# Reading a nanobody interface on an RNase H domain

A phenylalanine sits on a strand of the target, its ring surrounded by hydrophobic side chains of the starting nanobody. The target is an RNase H type-1 domain-containing protein from Araneoidea spiders, and the sequence here may be just one domain of it.

Target sequence: MSRRLHGRVCCAFDEWLRIFTDGSLPSDSPNAGAGVFSEFFSFYIPVGRGTAFDGEIAAIRPALSWLQCHLEKFTRAVILCDSRAAQLAIVSNNNAKSQDILDCRYHLENLASLEKTIVLQ

Starting nanobody: DVQLVESGGGLVQPGGSLRLSCAASESFLSNGFVAWYRQGPGEQRELVAVISSRGRADYADSVKGRFTISRDNAKNMVYLLMSNLRPEDTAVYYCNRGFNGPWGQGTQVTVSS

Computed backbone of the complex, before any changes:
């Protein structure tokens, strides 16, 4: 018998909050979109014209912003995305190609300084 | 104003299989996630599986290797194929685009020997 009778408020200390991102462009649509899905939230952001890479960055940025606004929900989070290029762009020390990438890097640095563990996979 | 309708539930023996369907009235699948949830007797609703617009899927640990989520964008359908069913899989199953309401009526799956 489960001892939990209520919906979850937060993750346990050693539990990973899984956040899924999807920056796909439908083959029959000119509009890129950015989807974000997790246990605690789900949203979709229109991106306009762009590549799948642009859409994936557009999904990762607000996912990181959400984490920064809900520090009480988790200690560890993993962002599960389909674009290795987006992952590398965000974790690199090289020149950022866009403000969105720079914003992602700053969110990651701030979360690390607050002793949160964030992994992009 | 998209309405999701679940179907395909039923009574099945342990080890059996069922295929659940999630139908939508509009083309809501073009750029979004669809997920299956379940709620057992006296339990909270839990995430079972999720699929992206491009078909990337993930699963709760309790169902990995036994359940498969898939989609058919031409028919605006999402499916959950459940194999090797166990009594603890007994629940009302719902599809949704996350935790946003409203929820449908769901489809009952009962696994009993």
């Amino acid at each position: 018998m489960s001892r939990r009778l209520h919906g979850r408020v937060c993750c346990a200390f050693d539990e990973w909050l899984r956040i899924f991102t999807d920056g796909s462009l439908p083959s029959d649509s000119p509009n890129a979109g950015a989807g974000v899905f997790s246990e605690f939230f789900s949203f979709y952001i229109p991106v306009g014209r762009g590549t799948a890479f642009d859409g994936e960055i557009a999904a990762i940025r607000p996912a990181l912003s959400w984490l920064q606004c809900h520090l009480e929900k988790f200690t560890r989070a993993v962002i599960l995305c389909d674009s290795r290029a987006a992952q590398l762009a965000i974790v690199s020390n090289n020149n950022a190609k866009s403000q969105d990438i720079l914003d992602c890097r700053y969110h990651l640095e701030n979360l690390a300084s607050l002793e949160k563990t964030i992994v992009l996979q | 104003d998209v309405q999701l309708v679940e179907s395909g539930g039923g009574l099945v023996q342990p080890g059996g299989s069922l295929r659940l369907s999630c139908a939508a009235s509009e083309s809501f699948l073009s750029n979004g996630f669809v997920a299956w949830y379940r709620q057992g007797p006296g339990e909270q609703r839990e995430l079972v599986a999720v699929i992206s617009s491009r078909g990337r899927a993930d699963y709760a640990d309790s169902v990995k290797g036994r359940f498969t989520i898939s989609r058919d964008n031409a028919k605006n359908m999402v499916y959950l194929l459940m194999s090797n069913l166990r009594p603890e899989d007994t629940a009302v199953y719902y599809c949704n685009r996350g935790f946003n309401g409203p929820w449908g009526q769901g489809t009952q799956v009962t696994v009993s020997s």

Nothing here is measured: the structures are computed, and every binding outcome is inferred from them. Residues are numbered sequentially along each chain, not by an antibody scheme.

That phenylalanine is target F37, and binder F33, A35, Y37, L47 and V50 rest against it. Nearby, the binder's second recognition loop, CDR2, meets target R18, F20, D22 and D82. Each variant makes replacements in the best binder so far, called the reference, and is compared with it. The starting nanobody is the first reference.

## 1. Positions 56 and 58

What do R to K at position 56 and D to L at position 58, both in CDR2, do to predicted binding?

Prediction: Binding becomes weaker.

In the reference, binder R56 forms a salt bridge with target D82 and a hydrogen bond to the C81 backbone, while binder D58 pairs with target R18. The variant cannot be placed reliably, so its contacts are unknown. Leucine cannot form a salt bridge, and lysine offers fewer hydrogen bonds than arginine, so either could be responsible.

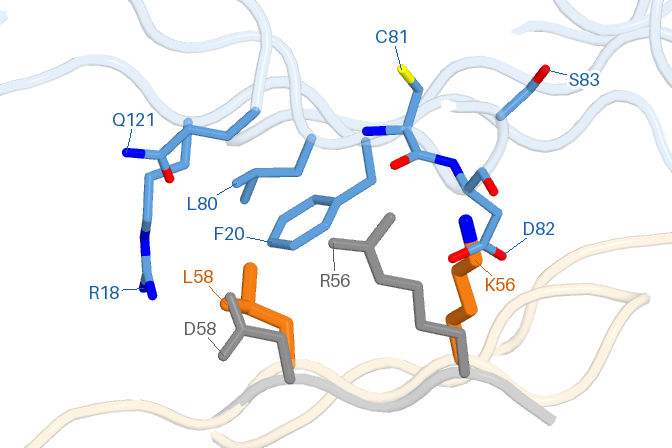
R to K at position 56 and D to L at position 58, overlaid on the reference pose near target R18, F20 and D82, with old side chains gray, new ones orange and target residues blue. Each close-up shows one of several predicted models, with close polar atoms joined by dashes; a bond that most other predictions lack is treated as absent in the text.

## 2. Positions 53 and 99

Are S to Y at position 53 in CDR2 and F to R at position 99 in CDR3 expected to help or hurt?

Prediction: They help, and this variant becomes the reference.

Binder Y53 gives up serine's side-chain hydrogen bonds to target D22 and S24, but keeps the backbone bond to D22 and lies against S24. Binder R99 grazes target E39, where phenylalanine has no lasting contact. The pose shifts, and binder R54 gains a salt bridge with target D22. The benefit may come from this rearrangement as much as from either new side chain.

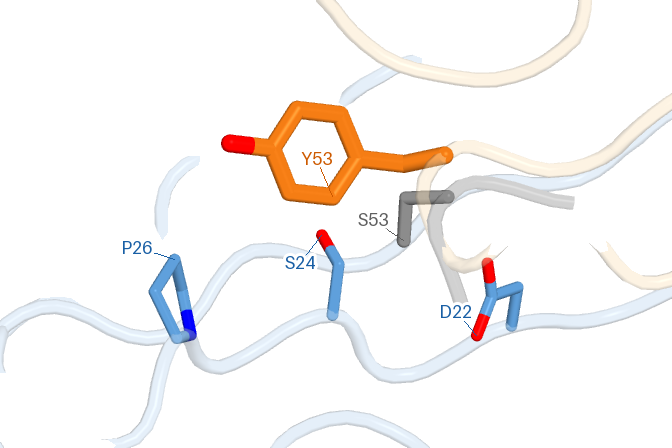
S to Y at position 53, beside target D22, S24 and P26.

## 3. Positions 56 and 58

With R to Y at position 56 and D to M at position 58, does the variant retain less predicted affinity than the reference?

Prediction: Yes, it retains far less.

The uncharged replacements cannot keep the salt bridges from binder R56 to target D82 and from binder D58 to target R18, and no dependable pose emerges. Bulk alone seems a poor substitute for this pair.

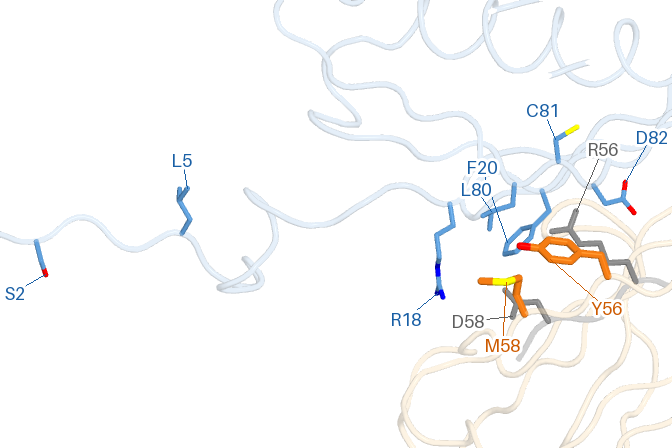
R to Y at position 56 and D to M at position 58, near target R18, F20 and D82.

## 4. Positions 29 and 58

True or false: L to F at position 29 in CDR1, with D to Y at position 58, strengthens predicted binding.

Prediction: True, binding improves, and both replacements enter the reference.

Binder Y58 surrenders the salt bridge with target R18 but touches L80 as well as F20. An aromatic ring plausibly suits this hydrophobic patch better than a carboxylate does. Binder position 29 has no steady target contact before or after, so the contacts cannot explain any part it plays. Elsewhere, binder R99 gains a salt bridge with target E39, while binder S52 and Y53 lose hydrogen bonds to target D22.

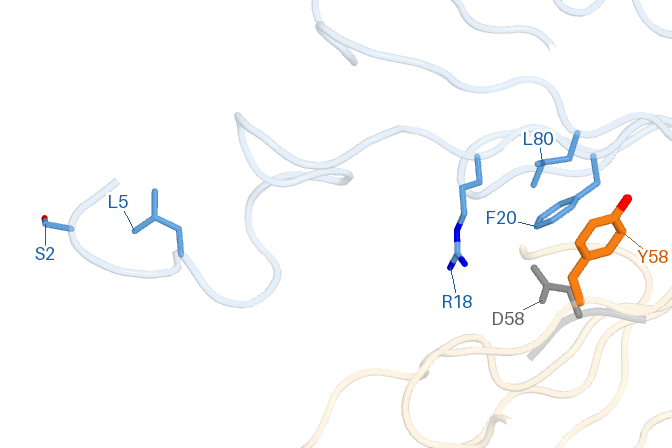
D to Y at position 58, with target R18, F20 and L80.

## 5. Positions 31 and 50

What consequence do N to R at position 31 in CDR1 and V to P at position 50 in CDR2 have for modelled binding?

Prediction: Binding becomes stronger, and both are carried forward into the reference.

Binder N31 hydrogen-bonds to target Y44. Arginine stays against that ring and reaches target D28, an acidic loop residue, forming a salt bridge and a bond to its backbone. Binder S27 also bonds to D28, and binder Y53 recovers its backbone bond to target D22. Proline touches target F20 and F37 just as valine does. The new links to the loop are the likelier explanation, although the replacements are not tested separately.

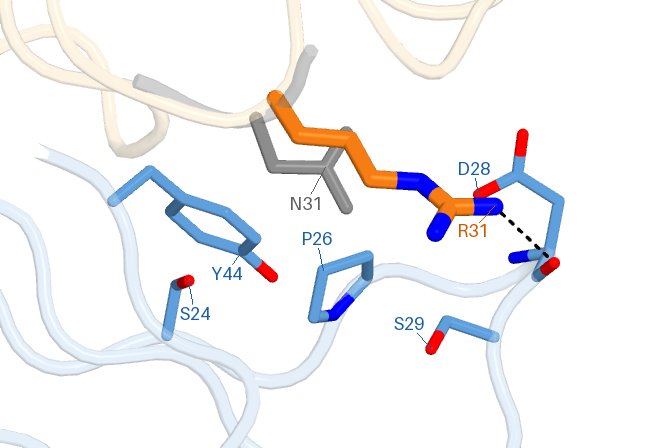
N to R at position 31, near target D28, S29 and Y44.

## 6. Positions 58 and 99

Do Y to K at position 58 and R to V at position 99 help or hurt in the model?

Prediction: They hurt badly.

Binder K58 still touches target F20 but loses L80. Binder V99 rests on target E39 and F40, with no charge to pair with the glutamate. The pose moves, and binder S27 and R31 lose their hydrogen bond and salt bridge with target D28, so the cost may extend beyond the replaced positions.

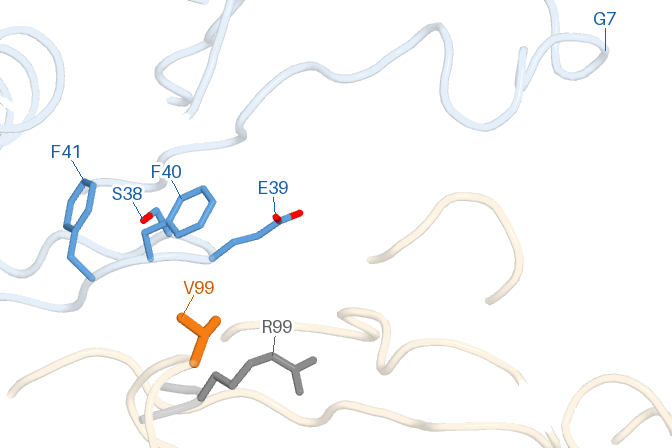
R to V at position 99, beside target E39 and F40.

## 7. Positions 54 and 56

Does a variant with R to Q at position 54 and R to K at position 56 retain less computed affinity than the reference?

Prediction: Yes, it retains less.

Both CDR2 arginines form salt bridges with target D82 in the reference. Binder Q54 instead meets target P26 and the G33 backbone. Binder K56 keeps its salt bridge but loses hydrogen bonds to the backbone of target T21 and L80. Arginine's branched tip can engage an acid and backbone carbonyls together, which may be its advantage here.

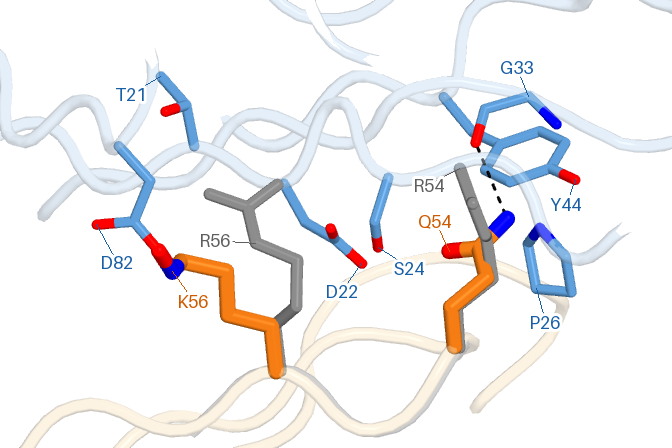
R to Q at position 54 and R to K at position 56, with the reference overlaid on the new pose near target D22, P26 and D82.

## 8. Positions 31 and 58

True or false: R to S at position 31, with Y to K at position 58, strengthens modelled binding.

Prediction: False; binding gets much weaker.

Binder S31 stays against target Y44 but no longer engages D28, and binder K58 keeps target F20 without L80. The binder settles differently, with its R56 pairing with target D22, but that gain apparently cannot offset the losses.

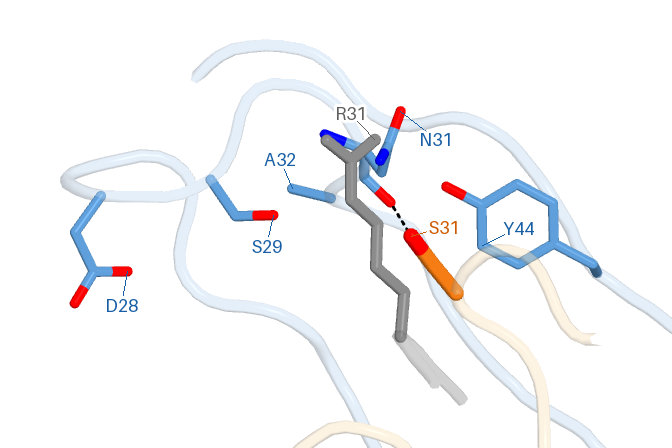
R to S at position 31, near target D28 and Y44.

## 9. Positions 31 and 97

How do R to N at position 31 and R to Y at position 97, in CDR3, affect predicted binding?

Prediction: Binding becomes far weaker.

Binder position 97 keeps its backbone hydrogen bond to target S42, a bond that needs no particular side chain. Binder N31 touches target Y44 but loses the links to D28 as the pose shifts. This points toward position 31, without excluding a cost from removing the charge at 97.

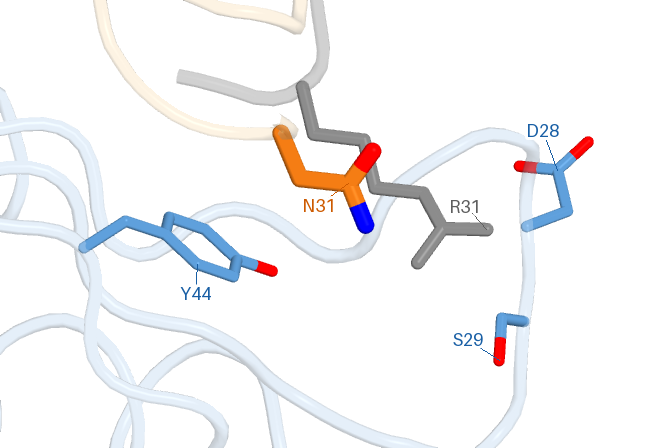
R to N at position 31, with target D28, S29 and Y44.

## 10. Positions 33 and 54

Are F to N at position 33 in CDR1 and R to S at position 54 predicted to help or hurt?

Prediction: They hurt greatly.

Binder F33 lies across target strand residues F20, T21, D22, G35, V36 and F37, while binder R54 engages target D22, G23, S24 and D82. The variant has no trustworthy placement. Small polar side chains probably supply neither the ring's broad surface nor the arginine's reach and charge.

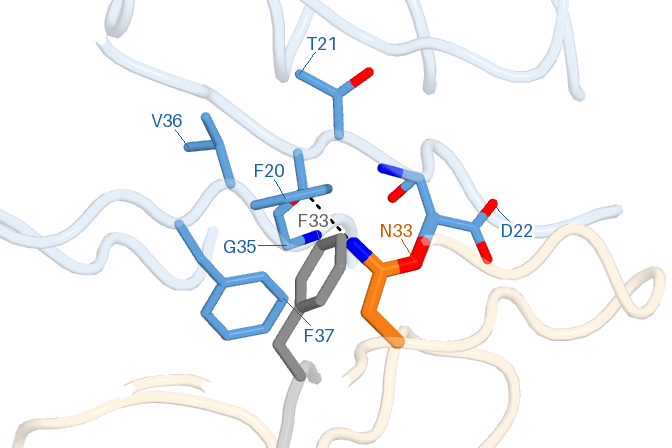
F to N at position 33, among target F20, D22, G35 and F37.

## 11. Positions 53 and 54

With Y to N at position 53 and R to N at position 54, is the expected affinity lower than that of the reference?

Prediction: Yes, much lower.

In a shifted pose, binder N53 leaves target D22, S24 and P26 for Y44. Binder N54 hydrogen-bonds to target D22 and nearby backbone, but has no salt bridge with D82. The bridges to target D28 and E39 disappear too. Neutral hydrogen bonds seem insufficient compensation on this acidic surface.

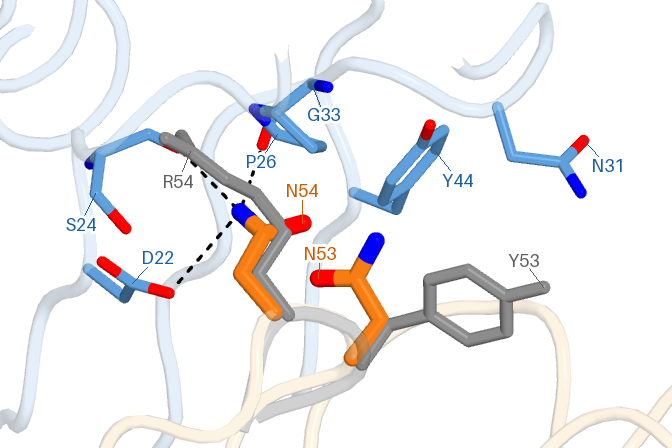
Y to N at position 53 and R to N at position 54, with the reference overlaid on the new pose near target D22, S24 and Y44.

## 12. Positions 58 and 99

True or false: Y to D at position 58, with R to Y at position 99, strengthens computed binding.

Prediction: False; binding weakens sharply.

Binder D58 restores the original salt bridge with target R18 but gives up L80. Binder Y99 only brushes target S38 and E39, losing arginine's salt bridge, and CDR1 also loses bonds to target D28. As in variant 4, covering the hydrophobic patch and pairing with E39 together appear more valuable than pairing with R18.

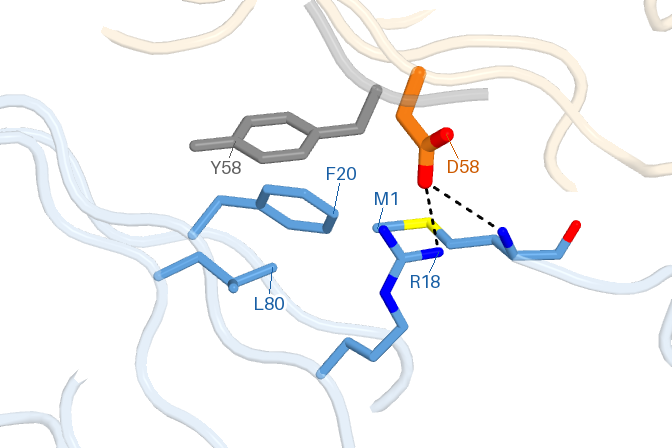
Y to D at position 58, beside target R18, F20 and L80.

## 13. Positions 53 and 56

What follows for predicted binding from Y to H at position 53 and R to K at position 56?

Prediction: Binding becomes much weaker.

Binder H53 moves from target D22, S24 and P26 to G33, A34 and Y44. Binder K56 holds target D82 and the T21 backbone but loses the bond to L80. Keeping a ring and a positive charge does not preserve the pose, which suggests that exact shape matters.

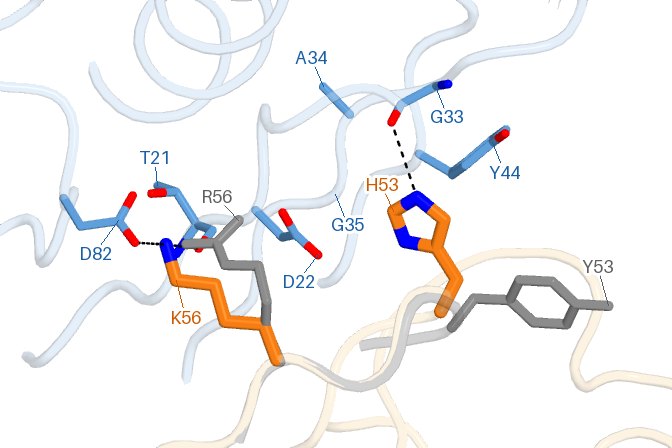
Y to H at position 53 and R to K at position 56, with the reference overlaid on the new pose near target T21, G33, Y44 and D82.

## 14. Positions 54 and 56

Do R to H at position 54 and R to K at position 56 help or hurt modelled binding?

Prediction: They hurt.

Like glutamine in variant 7, binder H54 meets target P26 and the G33 backbone, while binder K56 keeps target D82 without arginine's backbone bonds. Histidine is mostly uncharged at neutral pH, so the similar result may reflect the same missing salt bridge, the shared lysine, or both.

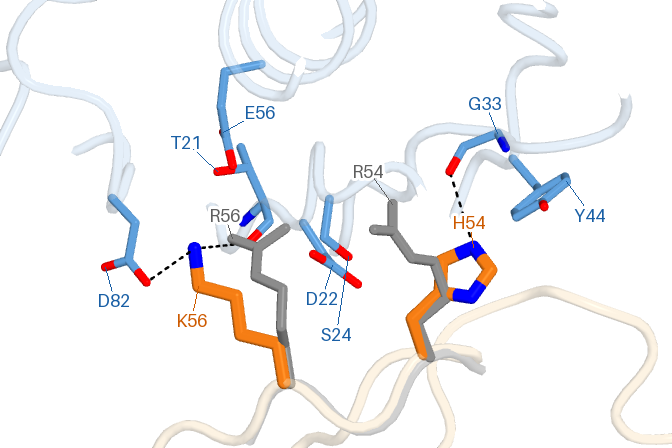
R to H at position 54 and R to K at position 56, with the reference overlaid on the new pose near target D22, G33 and D82.

## 15. Positions 33 and 52

Does the variant with F to T at position 33 and S to T at position 52 keep less predicted affinity than the reference?

Prediction: Yes, it keeps far less.

No reliable complex is modelled. Threonine is probably too small to cover the target strands as binder F33 does, echoing asparagine in variant 10. An extra methyl group might also crowd the spot in CDR2 where binder S52 touches target D22.

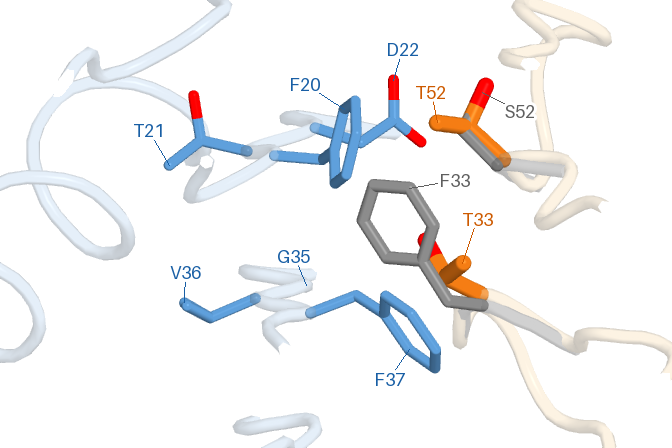
F to T at position 33 and S to T at position 52, overlaid on the reference pose near target F20, D22 and F37.

## 16. Positions 31 and 98

True or false: R to Q at position 31, with G to D at position 98 in CDR3, strengthens predicted binding.

Prediction: False; binding gets far weaker.

Binder Q31 hydrogen-bonds to target Y44 but loses D28, and the pose shifts. Binder position 98 skims target F37 and S42 either way. Glutamine, like serine and asparagine, lacks the charge that D28 seems to favor, though adding an acid to CDR3 could also contribute.

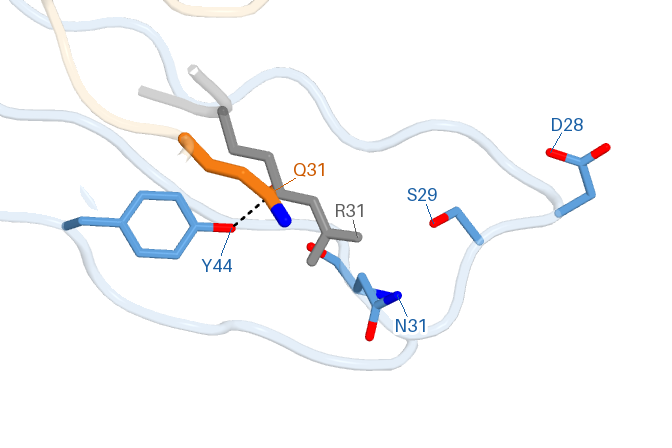
R to Q at position 31, near target D28, S29 and Y44.

## 17. Positions 53 and 56

What effect do Y to I at position 53 and R to K at position 56 have on computed binding?

Prediction: Binding weakens greatly.

Binder I53 makes no lasting target contact, perhaps because it lacks tyrosine's long, flat surface. Binder K56 forms salt bridges with target E56 and D82, yet in the altered pose binder R31 loses its bridge to target D28. A new salt bridge has to be weighed against what changes elsewhere.

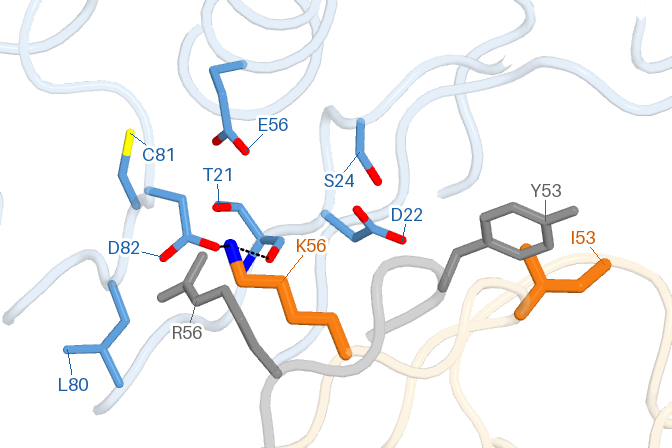
Y to I at position 53 and R to K at position 56, near target D22, S24, E56 and D82.

## 18. Positions 50 and 98

Are P to R at position 50 and G to Q at position 98 expected to help or hurt?

Prediction: They hurt severely.

Binder P50 nestles against target F20 and F37, whereas binder G98 makes only glancing contact. The variant's placement is too uncertain to read. A long, charged side chain probably fits poorly against those rings, though losing glycine's flexibility may matter too.

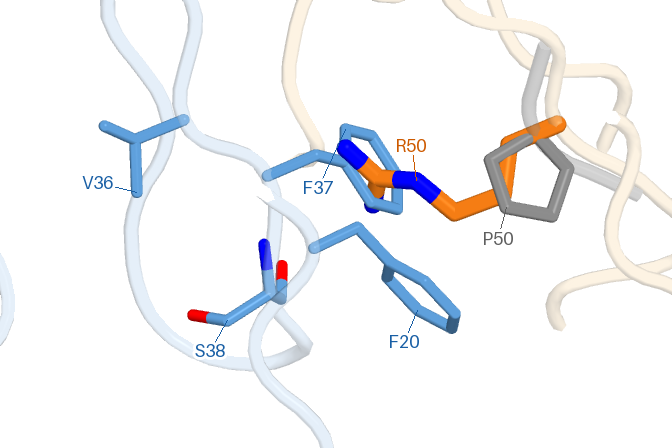
P to R at position 50, overlaid on the reference pose near target F20 and F37.

## What this target wants from a binder

The best design is variant 5, predicted to bind far better than the starting nanobody. It carries L to F at position 29, N to R at position 31, V to P at position 50, S to Y at position 53, D to Y at position 58 and F to R at position 99.

Final nanobody: DVQLVESGGGLVQPGGSLRLSCAASESFFSRGFVAWYRQGPGEQRELVAPISYRGRAYYADSVKGRFTISRDNAKNMVYLLMSNLRPEDTAVYYCNRGRNGPWGQGTQVTVSS

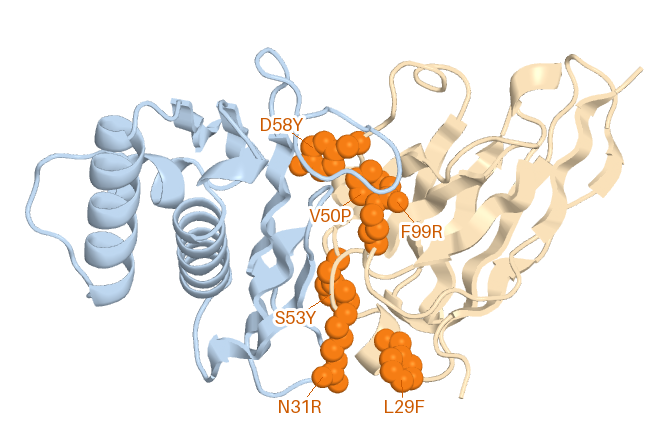
The whole final complex, with the target pale blue, the binder pale orange and side chains that differ from the start as orange spheres.

The predictions favor a hydrophobic center over target F20, F37 and L80. On the binder, that means an aromatic ring at position 33, a compact nonpolar residue at 50 and tyrosine at 58, supported by A35 and L47. Another tyrosine, at 53, covers target S24 and P26.

Around that center, they favor arginines facing the target's acids: binder R31 for target D28, binder R54 and R56 for target D82 and nearby backbone, and binder R99 for target E39.

They disfavor small polar residues at binder position 33, a long charged one at 50, charged residues in place of Y58, and neutral replacements for those arginines. Even lysine at 56 or histidine at 53 appears only in variants predicted to bind more weakly. Because every variant changes two positions, each preference is an inference, but together they favor keeping the hydrophobic patch covered and the surrounding acids paired.